# Substitutions in a minibinder against a YCII-related protein

The surface covered by this binder was a helix and the loop following it in a YCII-related domain-containing protein from Actinomycetota. It combined nonpolar side chains, small glycines and alanines, and a few acidic residues.

Target sequence, possibly one domain of the protein: MPTYLVTYHGNGAPPATPEAQQQAMEAFGAWVASVGDAMVDPGAPLAASKSVSSSGSSDGPTSGRIAGYTLLRAADLDAAVQLVNNHPFISRGGTLQVSEAISIGA

Starting minibinder, 79 residues: SDDEEDERIIEFYPKLLEGVLRYLFRGKLEPEELEKLIKYYKEKFRRKLEEGAKENPSDIRELAKKVFLDLKKEIRENN

Computed backbone of the complex, before any changes:
């Protein structure tokens, strides 16, 4: 069953207070519980990034910041999308991108 | 650094377990019973992480993920 990379994008209204941070973590935990055995890795929030190319490195992403990631297992892309439809990050105004991690042998 | 990573793991996964427990047992336990269950599983996570880390402390992040996922499955199956 394929693995799907879920990336977190946009302004998911970041928690401004410790109370809001706790509520966001509780909502995330509820979502993790709801997807059951499809949860491969709850992931992590992502900090600042740099871009590296043949011309060197620079601060920030090449396109839109990725705020976090999660790994899921699902039968296909549509099934993976169904698992994230009720994700609390979307309710807070964020966007999730779901991409298949294709196994390529090494 | 290793100290920073250990602190984030110690703070992150117990909070995530708390969220899982509050979701699965919402309306199923009295508030005092739910808080006892949360305390129990947070302590179990820390103990299992400490036990595994004694064998190989450089794997602590992957161990924490494994312990979390194992406990999440245990909680769901006992529901």
């Amino acid at each position: 069953m394929p693995t799907y990379l879920v990336t977190y994008h946009g302004n998911g209204a970041p928690p401004a207070t410790p109370e809001a941070q706790q509520q966001a973590m509780e909502a995330f935990g509820a979502w993790v519980a709801s997807v059951g055995d499809a949860m491969v890795d709850p992931g992590a929030p992502l900090a600042a990034s740099k871009s590296v190319s043949s011309s060197g490195s620079s601060d920030g992403p090449t396109s839109g910041r990725i705020a976090g990631y999660t790994l899921l297992r699902a039968a296909d892309l549509d099934a993976a999308v169904q698992l994230v439809n009720n994700h609390p990050f979307i309710s807070r105004g964020g966007t999730l991108q779901v991409s298949e991690a294709i196994s390529i042998g090494a | 650094s290793d100290d920073e990573e250990d602190e984030r793991i110690i703070e992150f996964y117990p909070k995530l377990l708390e969220g899982v427990l509050r979701y699965l047992f919402r309306g199923k336990l009295e508030p005092e019973e739910l808080e006892k269950l949360i305390k129990y599983y947070k302590e179990k996570f820390r103990r299992k992480l400490e036990e595994g880390a004694k064998e190989n402390p450089s794997d602590i992040r992957e161990l924490a993920k494994k312990v979390f996922l194992d406990l999440k499955k245990e909680i769901r199956e006992n529901n």

Binder helix 1 lay mainly along the target helix, from M25 to S34, while binder helix 3 reached target V32 and the loop from G36 to P42. Each round modified the parent, meaning the best design so far. Nothing was measured in a laboratory: all structures were predicted, and each effect was judged from the computed interface.

## Round 1: F12→W + Y23→W + K72→W

Binder F12 rested on target M25, and Y23 on target A30, A33 and S34. Binder K72 touched target V32 and hydrogen-bonded to the G36 backbone. With three tryptophans, the design was far less likely to bind, by the model, and was dropped. No reliable pose emerged; excess bulk was a plausible cause, though no single site could be blamed.

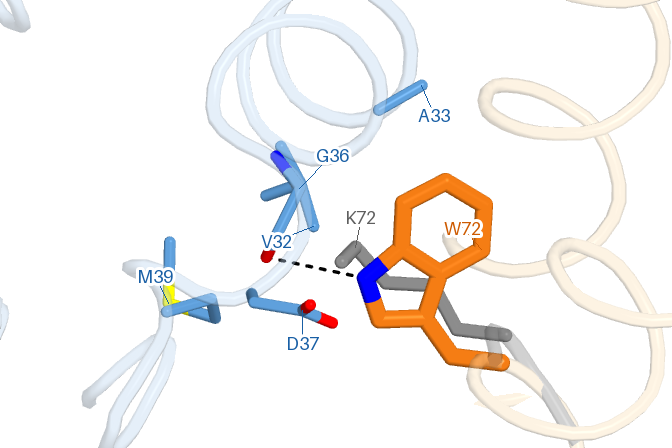
K72→W near target V32, G36 and D37, with the old side chain gray, the new one orange and target residues blue. Only one of the repeated predictions is pictured each time, with dashes for its possible hydrogen bonds; only those that persist from model to model count as bonds in the text.

## Round 2: K15→R + E18→L + L24→M

In helix 1, K15 grazed target Q22 and M25, E18 target Q22, and L24 target A33. The combination was expected to reduce affinity, so the parent stayed. R15 now leaned on target M25 and L18 on target E26, while M24 remained marginal. These contacts, and others gained nearby, did not explain the decline.

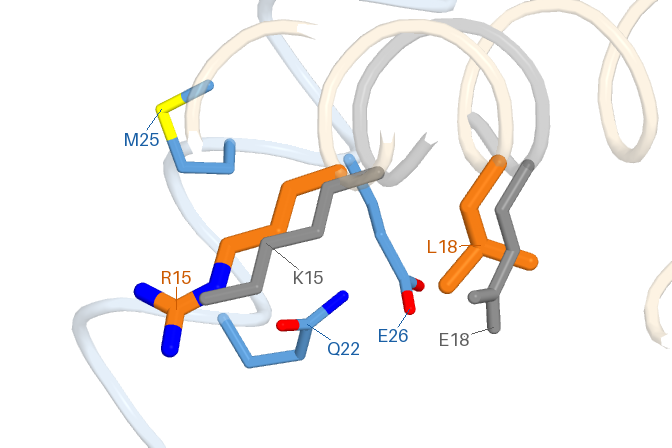
K15→R + E18→L beside target Q22, M25 and E26.

## Round 3: R22→K

R22, in helix 1, lay against target E26. The modelled interface improved with lysine, which was carried forward. K22 kept the contact and added a salt bridge to that glutamate, suggesting that the shorter side chain placed its charge better.

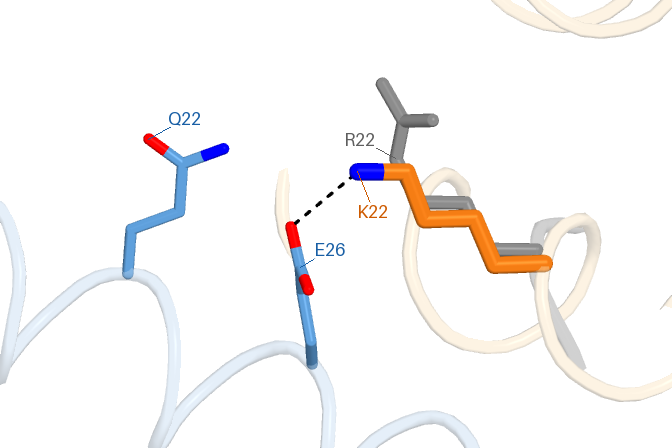
R22→K with target Q22 and E26.

## Round 4: L16→F

L16, in helix 1, nestled among target M25, F28, G29 and P42. Phenylalanine was computed to be unfavorable and was not kept. It retained only target M25 and F28, perhaps because a rigid ring fitted the site less well.

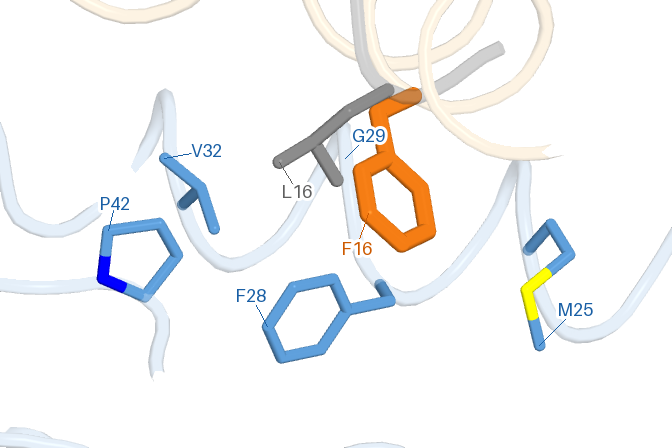
L16→F among target M25, F28, G29 and P42.

## Round 5: F12→R

Binder F12 contacted target M25 and F28. With arginine, the modelled interface deteriorated sharply, and the parent stood. R12 touched target M25 and P45 and hydrogen-bonded to the G43 backbone. In this parent, losing the contact with target F28 may have outweighed those gains.

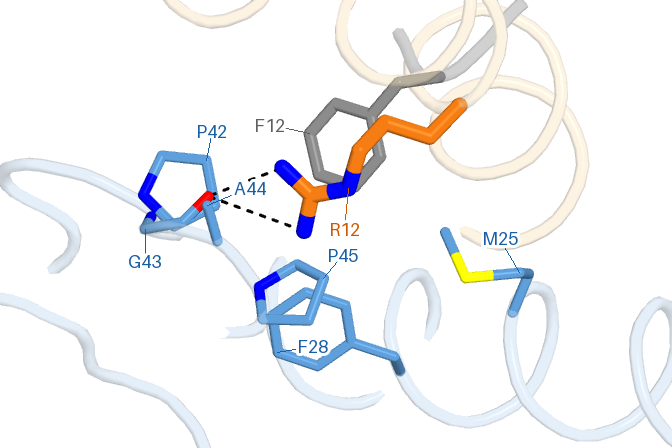
F12→R near target M25, F28, G43 and P45.

## Round 6: K65→H

K65, in helix 3, formed a salt bridge with target D41. Histidine was expected to reduce affinity greatly and was discarded. The binder could not be placed with confidence, probably because histidine, shorter and mostly neutral, was a poor partner for the aspartate.

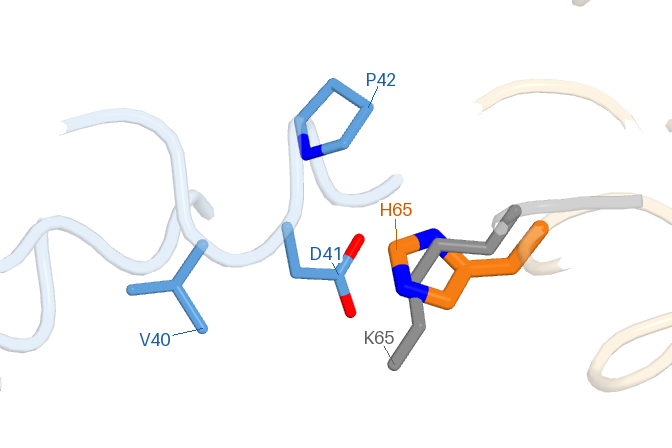
K65→H beside target V40, D41 and P42.

## Round 7: L16→Q + K72→E + K73→I

L16 touched target M25, F28, G29 and P42; K72 engaged target V32 and G36; K73 had no stable partner. Predicted binding was about unchanged, and the parent remained. Q16 lost target P42 and E72 lost the backbone hydrogen bond. New contacts, including binder K65 with target P42 and binder R76 with target G36, may have compensated.

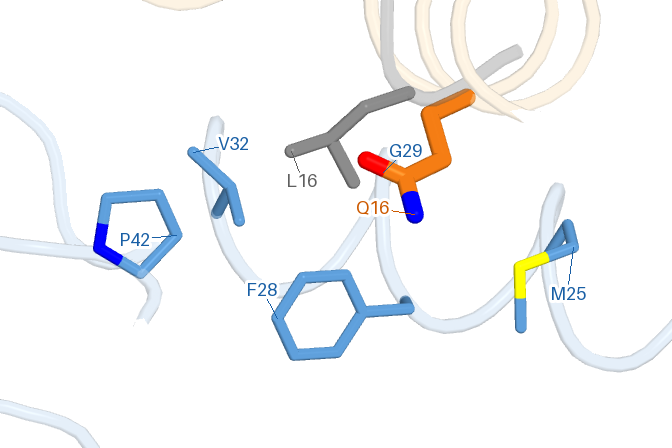
L16→Q among target M25, F28, G29 and P42.

## Round 8: F12→I + V20→N + F68→V

F12 met target M25 and F28, V20 covered target G29 and A33, and F68, in helix 3, lay on target V32 and P42. The set was computed to be highly unfavorable and was dropped. It gave no dependable pose, plausibly because it removed two rings and made a nonpolar contact polar.

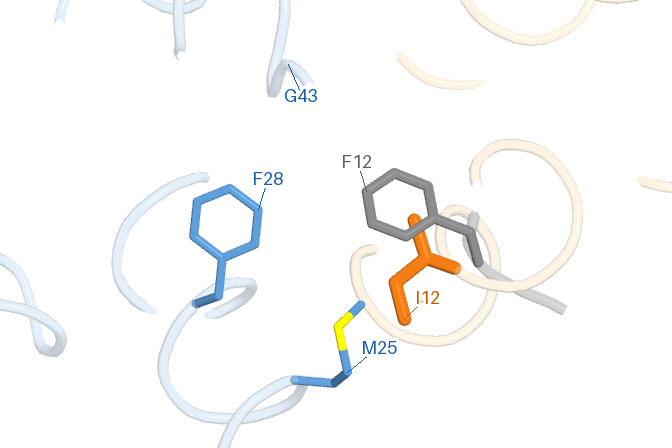
F12→I laid onto the parent's pose, near target M25, F28 and G43.

## Round 9: K22→Y

Binder K22 paired with target E26. By the model, the tyrosine variant was less likely to bind, so lysine stayed. Y22 still touched the glutamate but could not form a salt bridge, which pointed to charge as the useful feature.

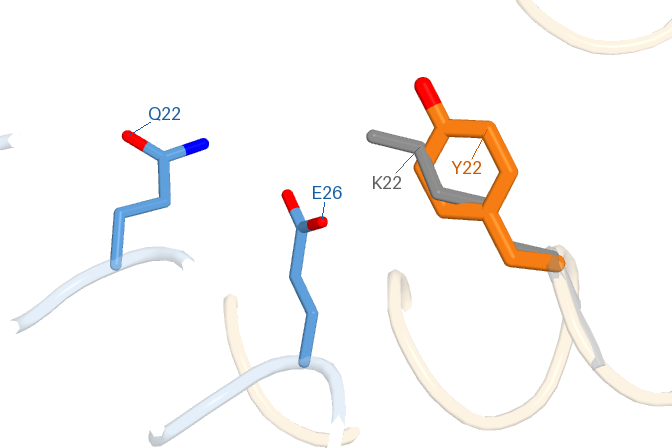
K22→Y with target Q22 and E26.

## Round 10: K15→I + L24→F + K65→R

K15 rested on target M25, L24 brushed target A33, and K65 formed a salt bridge with target D41. Together the substitutions were expected to enhance affinity, and all entered the parent.

I15 kept target M25, and F24 sat more fully on target A33. R65 still touched target D41 but exchanged the salt bridge for a hydrogen bond to the V40 backbone. Binder K72 also reached target M39. Better nonpolar coverage or the backbone bond could have helped; neither was tested alone.

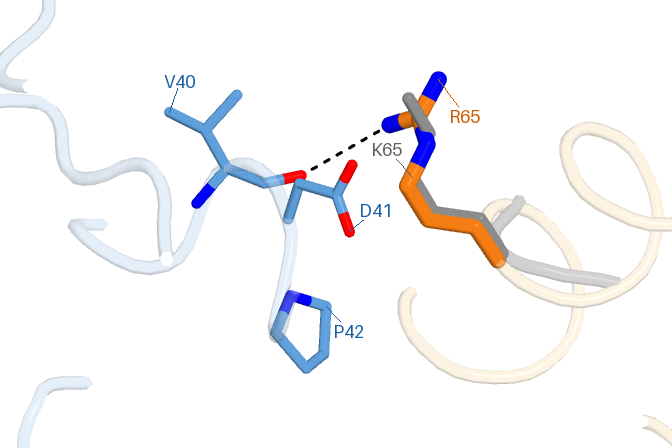
K65→R beside target V40, D41 and P42.

## Round 11: L16→V + G19→W + K72→L

L16 contacted target F28 and P42, G19 skimmed target E26, G29 and A30, and K72 engaged target V32, M39 and G36. The variant was far less likely to bind, by the model, and was abandoned. Its pose was uncertain. Tryptophan may have lacked room where glycine let the helices approach, although the other changes could also have hurt.

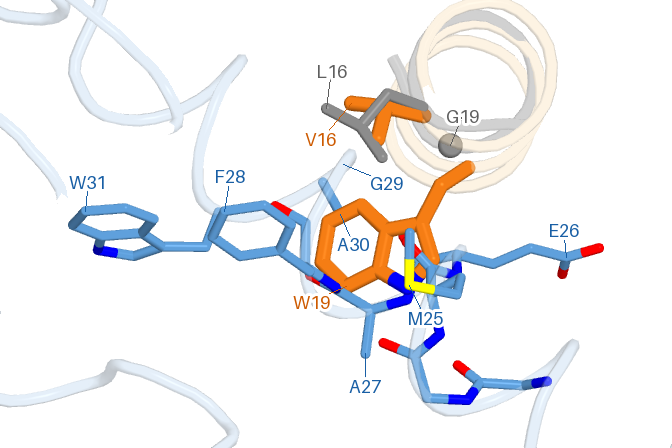
G19→W + L16→V laid onto the parent's pose, along target Q23 to W31.

## Round 12: R26→K

R26, in a binder loop, had no lasting contact with the target. The exchange was computed to be roughly neutral and was not adopted. Lysine found no partner either, consistent with a conservative change outside the interface.

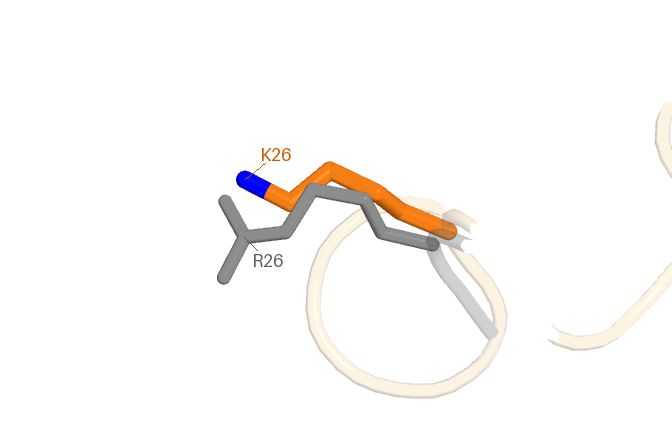
R26→K, with no target residue close enough to draw.

## Round 13: F12→R + E18→A + D70→R

F12 touched target M25, E18 lay against the like-charged target E26, and D70, in helix 3, had no steady partner. The modelled interface improved, and this variant became the parent.

R12 contacted target M25 and P45 and bonded to the G43 backbone, while A18 touched target E26 without repulsion. R70 made no stable contact. F12→R alone had been strongly unfavorable in round 5 with the same new contacts. The accompanying loss of negative charge may explain the difference, or F12 may have become easier to replace, since it no longer touched target F28.

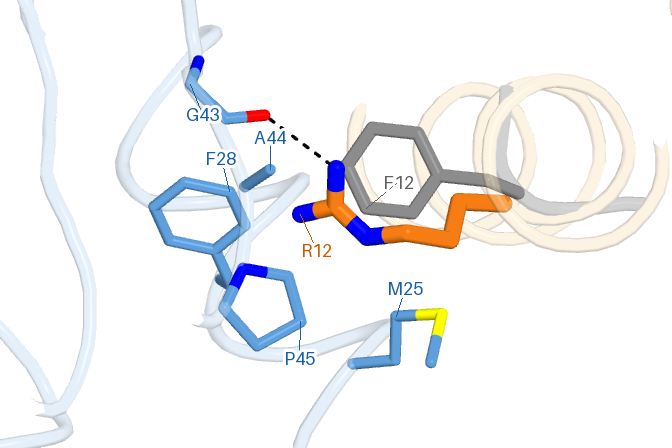
F12→R near target M25, F28, G43 and P45.

## Round 14: K22→P

Binder K22 still held its salt bridge to target E26. Proline was expected to reduce affinity severely and was rejected. No trustworthy pose remained; proline removed the charge and probably distorted helix 1, since it cannot donate a backbone hydrogen bond.

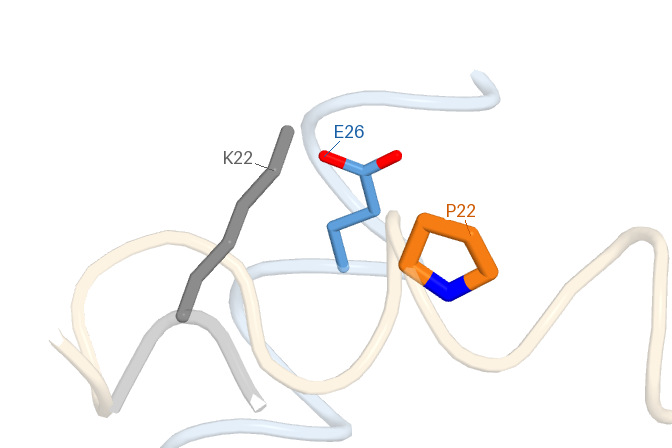
K22→P laid onto the parent's pose, beside target E26.

## Round 15: L34→E + Y41→F + D59→H

Binder L34 and Y41, in helix 2, and D59, in a loop, made no persistent contact with the target. Replacing them was computed to be very unfavorable, leaving the parent in place. The complex could not be modelled reliably. Direct contacts offered no explanation, but the binder's own fold may have suffered.

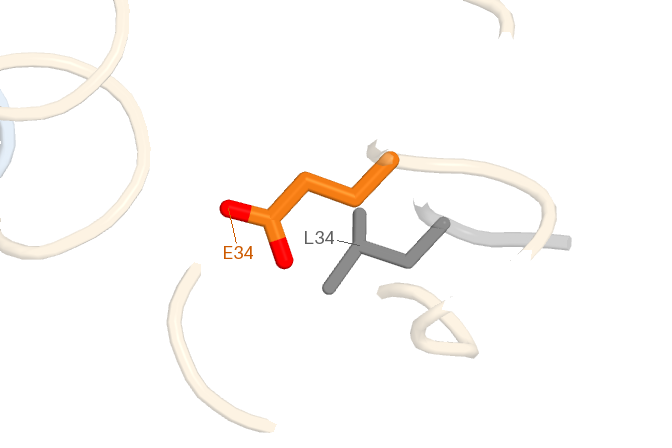
L34→E laid onto the parent's pose, with no target residue close enough to draw.

## Round 16: R12→P + L69→Y + K73→E

R12 engaged target M25, P45 and G43. In helix 3, L69 grazed target M39 and V40, and K73 lacked a partner. The modelled interface deteriorated greatly, and the variant was dropped.

P12 kept only target M25, Y69 hardly reached target M39, and E73 sat near the like-charged target D37. Binder K72 lost its bond to target G36, and binder R76 its salt bridge to target D37. Both proline and charge repulsion were plausible causes.

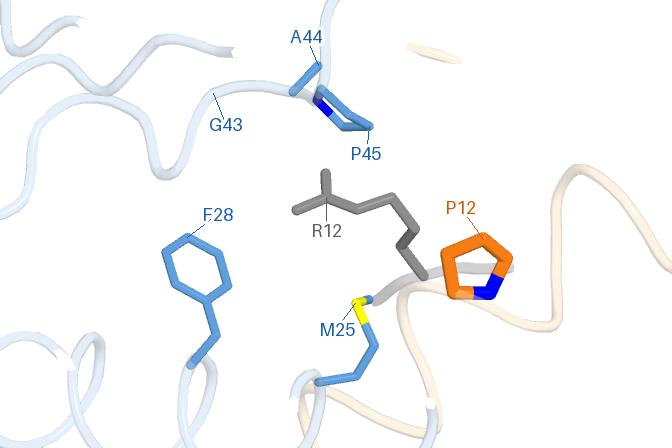
R12→P near target M25, G43 and P45.

## Round 17: E55→D + N56→F + K66→D

None of these binder residues, in helix 2, the next loop and helix 3 respectively, steadily touched the target. By the model, binding became much less likely, so the parent was retained. The replacements made no stable contacts either, yet the pose shifted: binder R12 lost target P45, and binder L16 lost target F28 and G29. An indirect effect on the helix arrangement seemed possible.

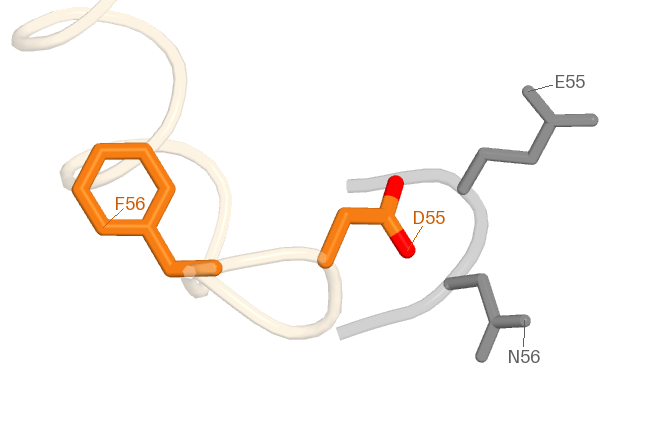
E55→D + N56→F, with the old binder laid onto the new pose and no target residue close enough to draw.

## Round 18: K22→H + F24→I + K72→L

K22 paired with target E26, F24 covered target A33, and K72 held target V32, M39 and G36. The substitutions were expected to reduce affinity markedly and were not kept. H22 scarcely reached target E26, while I24 and L72 both touched target A33. Losing the salt bridge and the lysine's backbone bond probably outweighed contacts gained elsewhere.

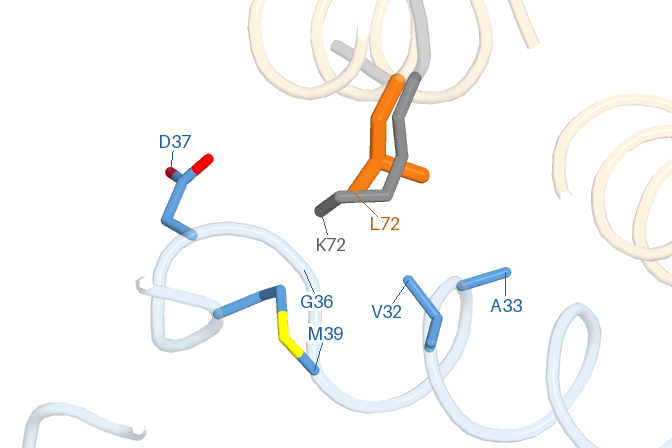
K72→L near target V32, A33, G36 and M39.

## Round 19: K22→R + Y23→S + L69→F

K22 bridged to target E26, Y23 spanned target A30, A33 and S34, and L69 lightly touched target M39 and V40. This set was computed to be strongly unfavorable and was discarded. R22 kept the salt bridge and F69 settled on target M39, V40 and P42, but S23 reached only target A30, and binder K72 lost target M39. Removing the tyrosine's broad coverage may have been costly.

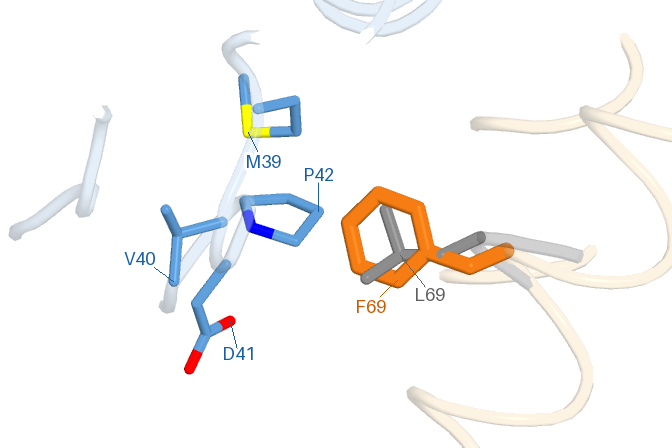
L69→F beside target M39, V40, D41 and P42.

## The resulting design

The best design came from round 13 and carried F12→R + K15→I + E18→A + R22→K + L24→F + K65→R + D70→R. By the model, it was far more likely to bind than the start, and its interface was confidently predicted.

Final sequence: SDDEEDERIIERYPILLAGVLKYFFRGKLEPEELEKLIKYYKEKFRRKLEEGAKENPSDIRELARKVFLRLKKEIRENN

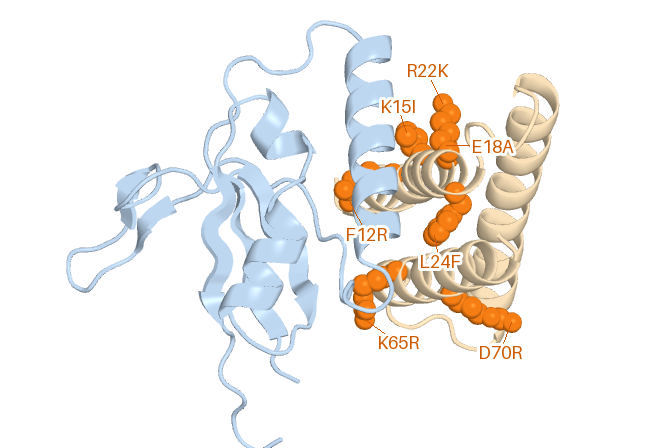
The whole final complex, with the target pale blue, the binder pale orange and side chains differing from the start as orange spheres.

## What this target wants from a binder

Along the target helix, the predictions favored nonpolar or aromatic coverage: binder I15 and L16 around target M25 and F28, and binder V20, Y23 and F24 around target A33. Leucine outperformed phenylalanine at binder position 16, though glutamine was tolerated in one combination. Opposite target E26, lysine at position 22 had the clearest support, accompanied in the best design by an uncharged alanine at 18.

Toward the target loop, the favored design combined the ring of binder F68 with long, basic side chains. Binder R12, R65 and K72 bonded to the backbone of target G43, V40 and G36 respectively, and binder R76 paired with target D37. Arginine at 12 was favored only alongside other changes.

The predictions disfavored proline in helix 1, histidine at 65, and combinations that crowded binder G19 or removed the rings at 23 or 68. Some combinations outside the interface were also strongly unfavorable, which suggested preserving the scaffold that positions the contacting helices.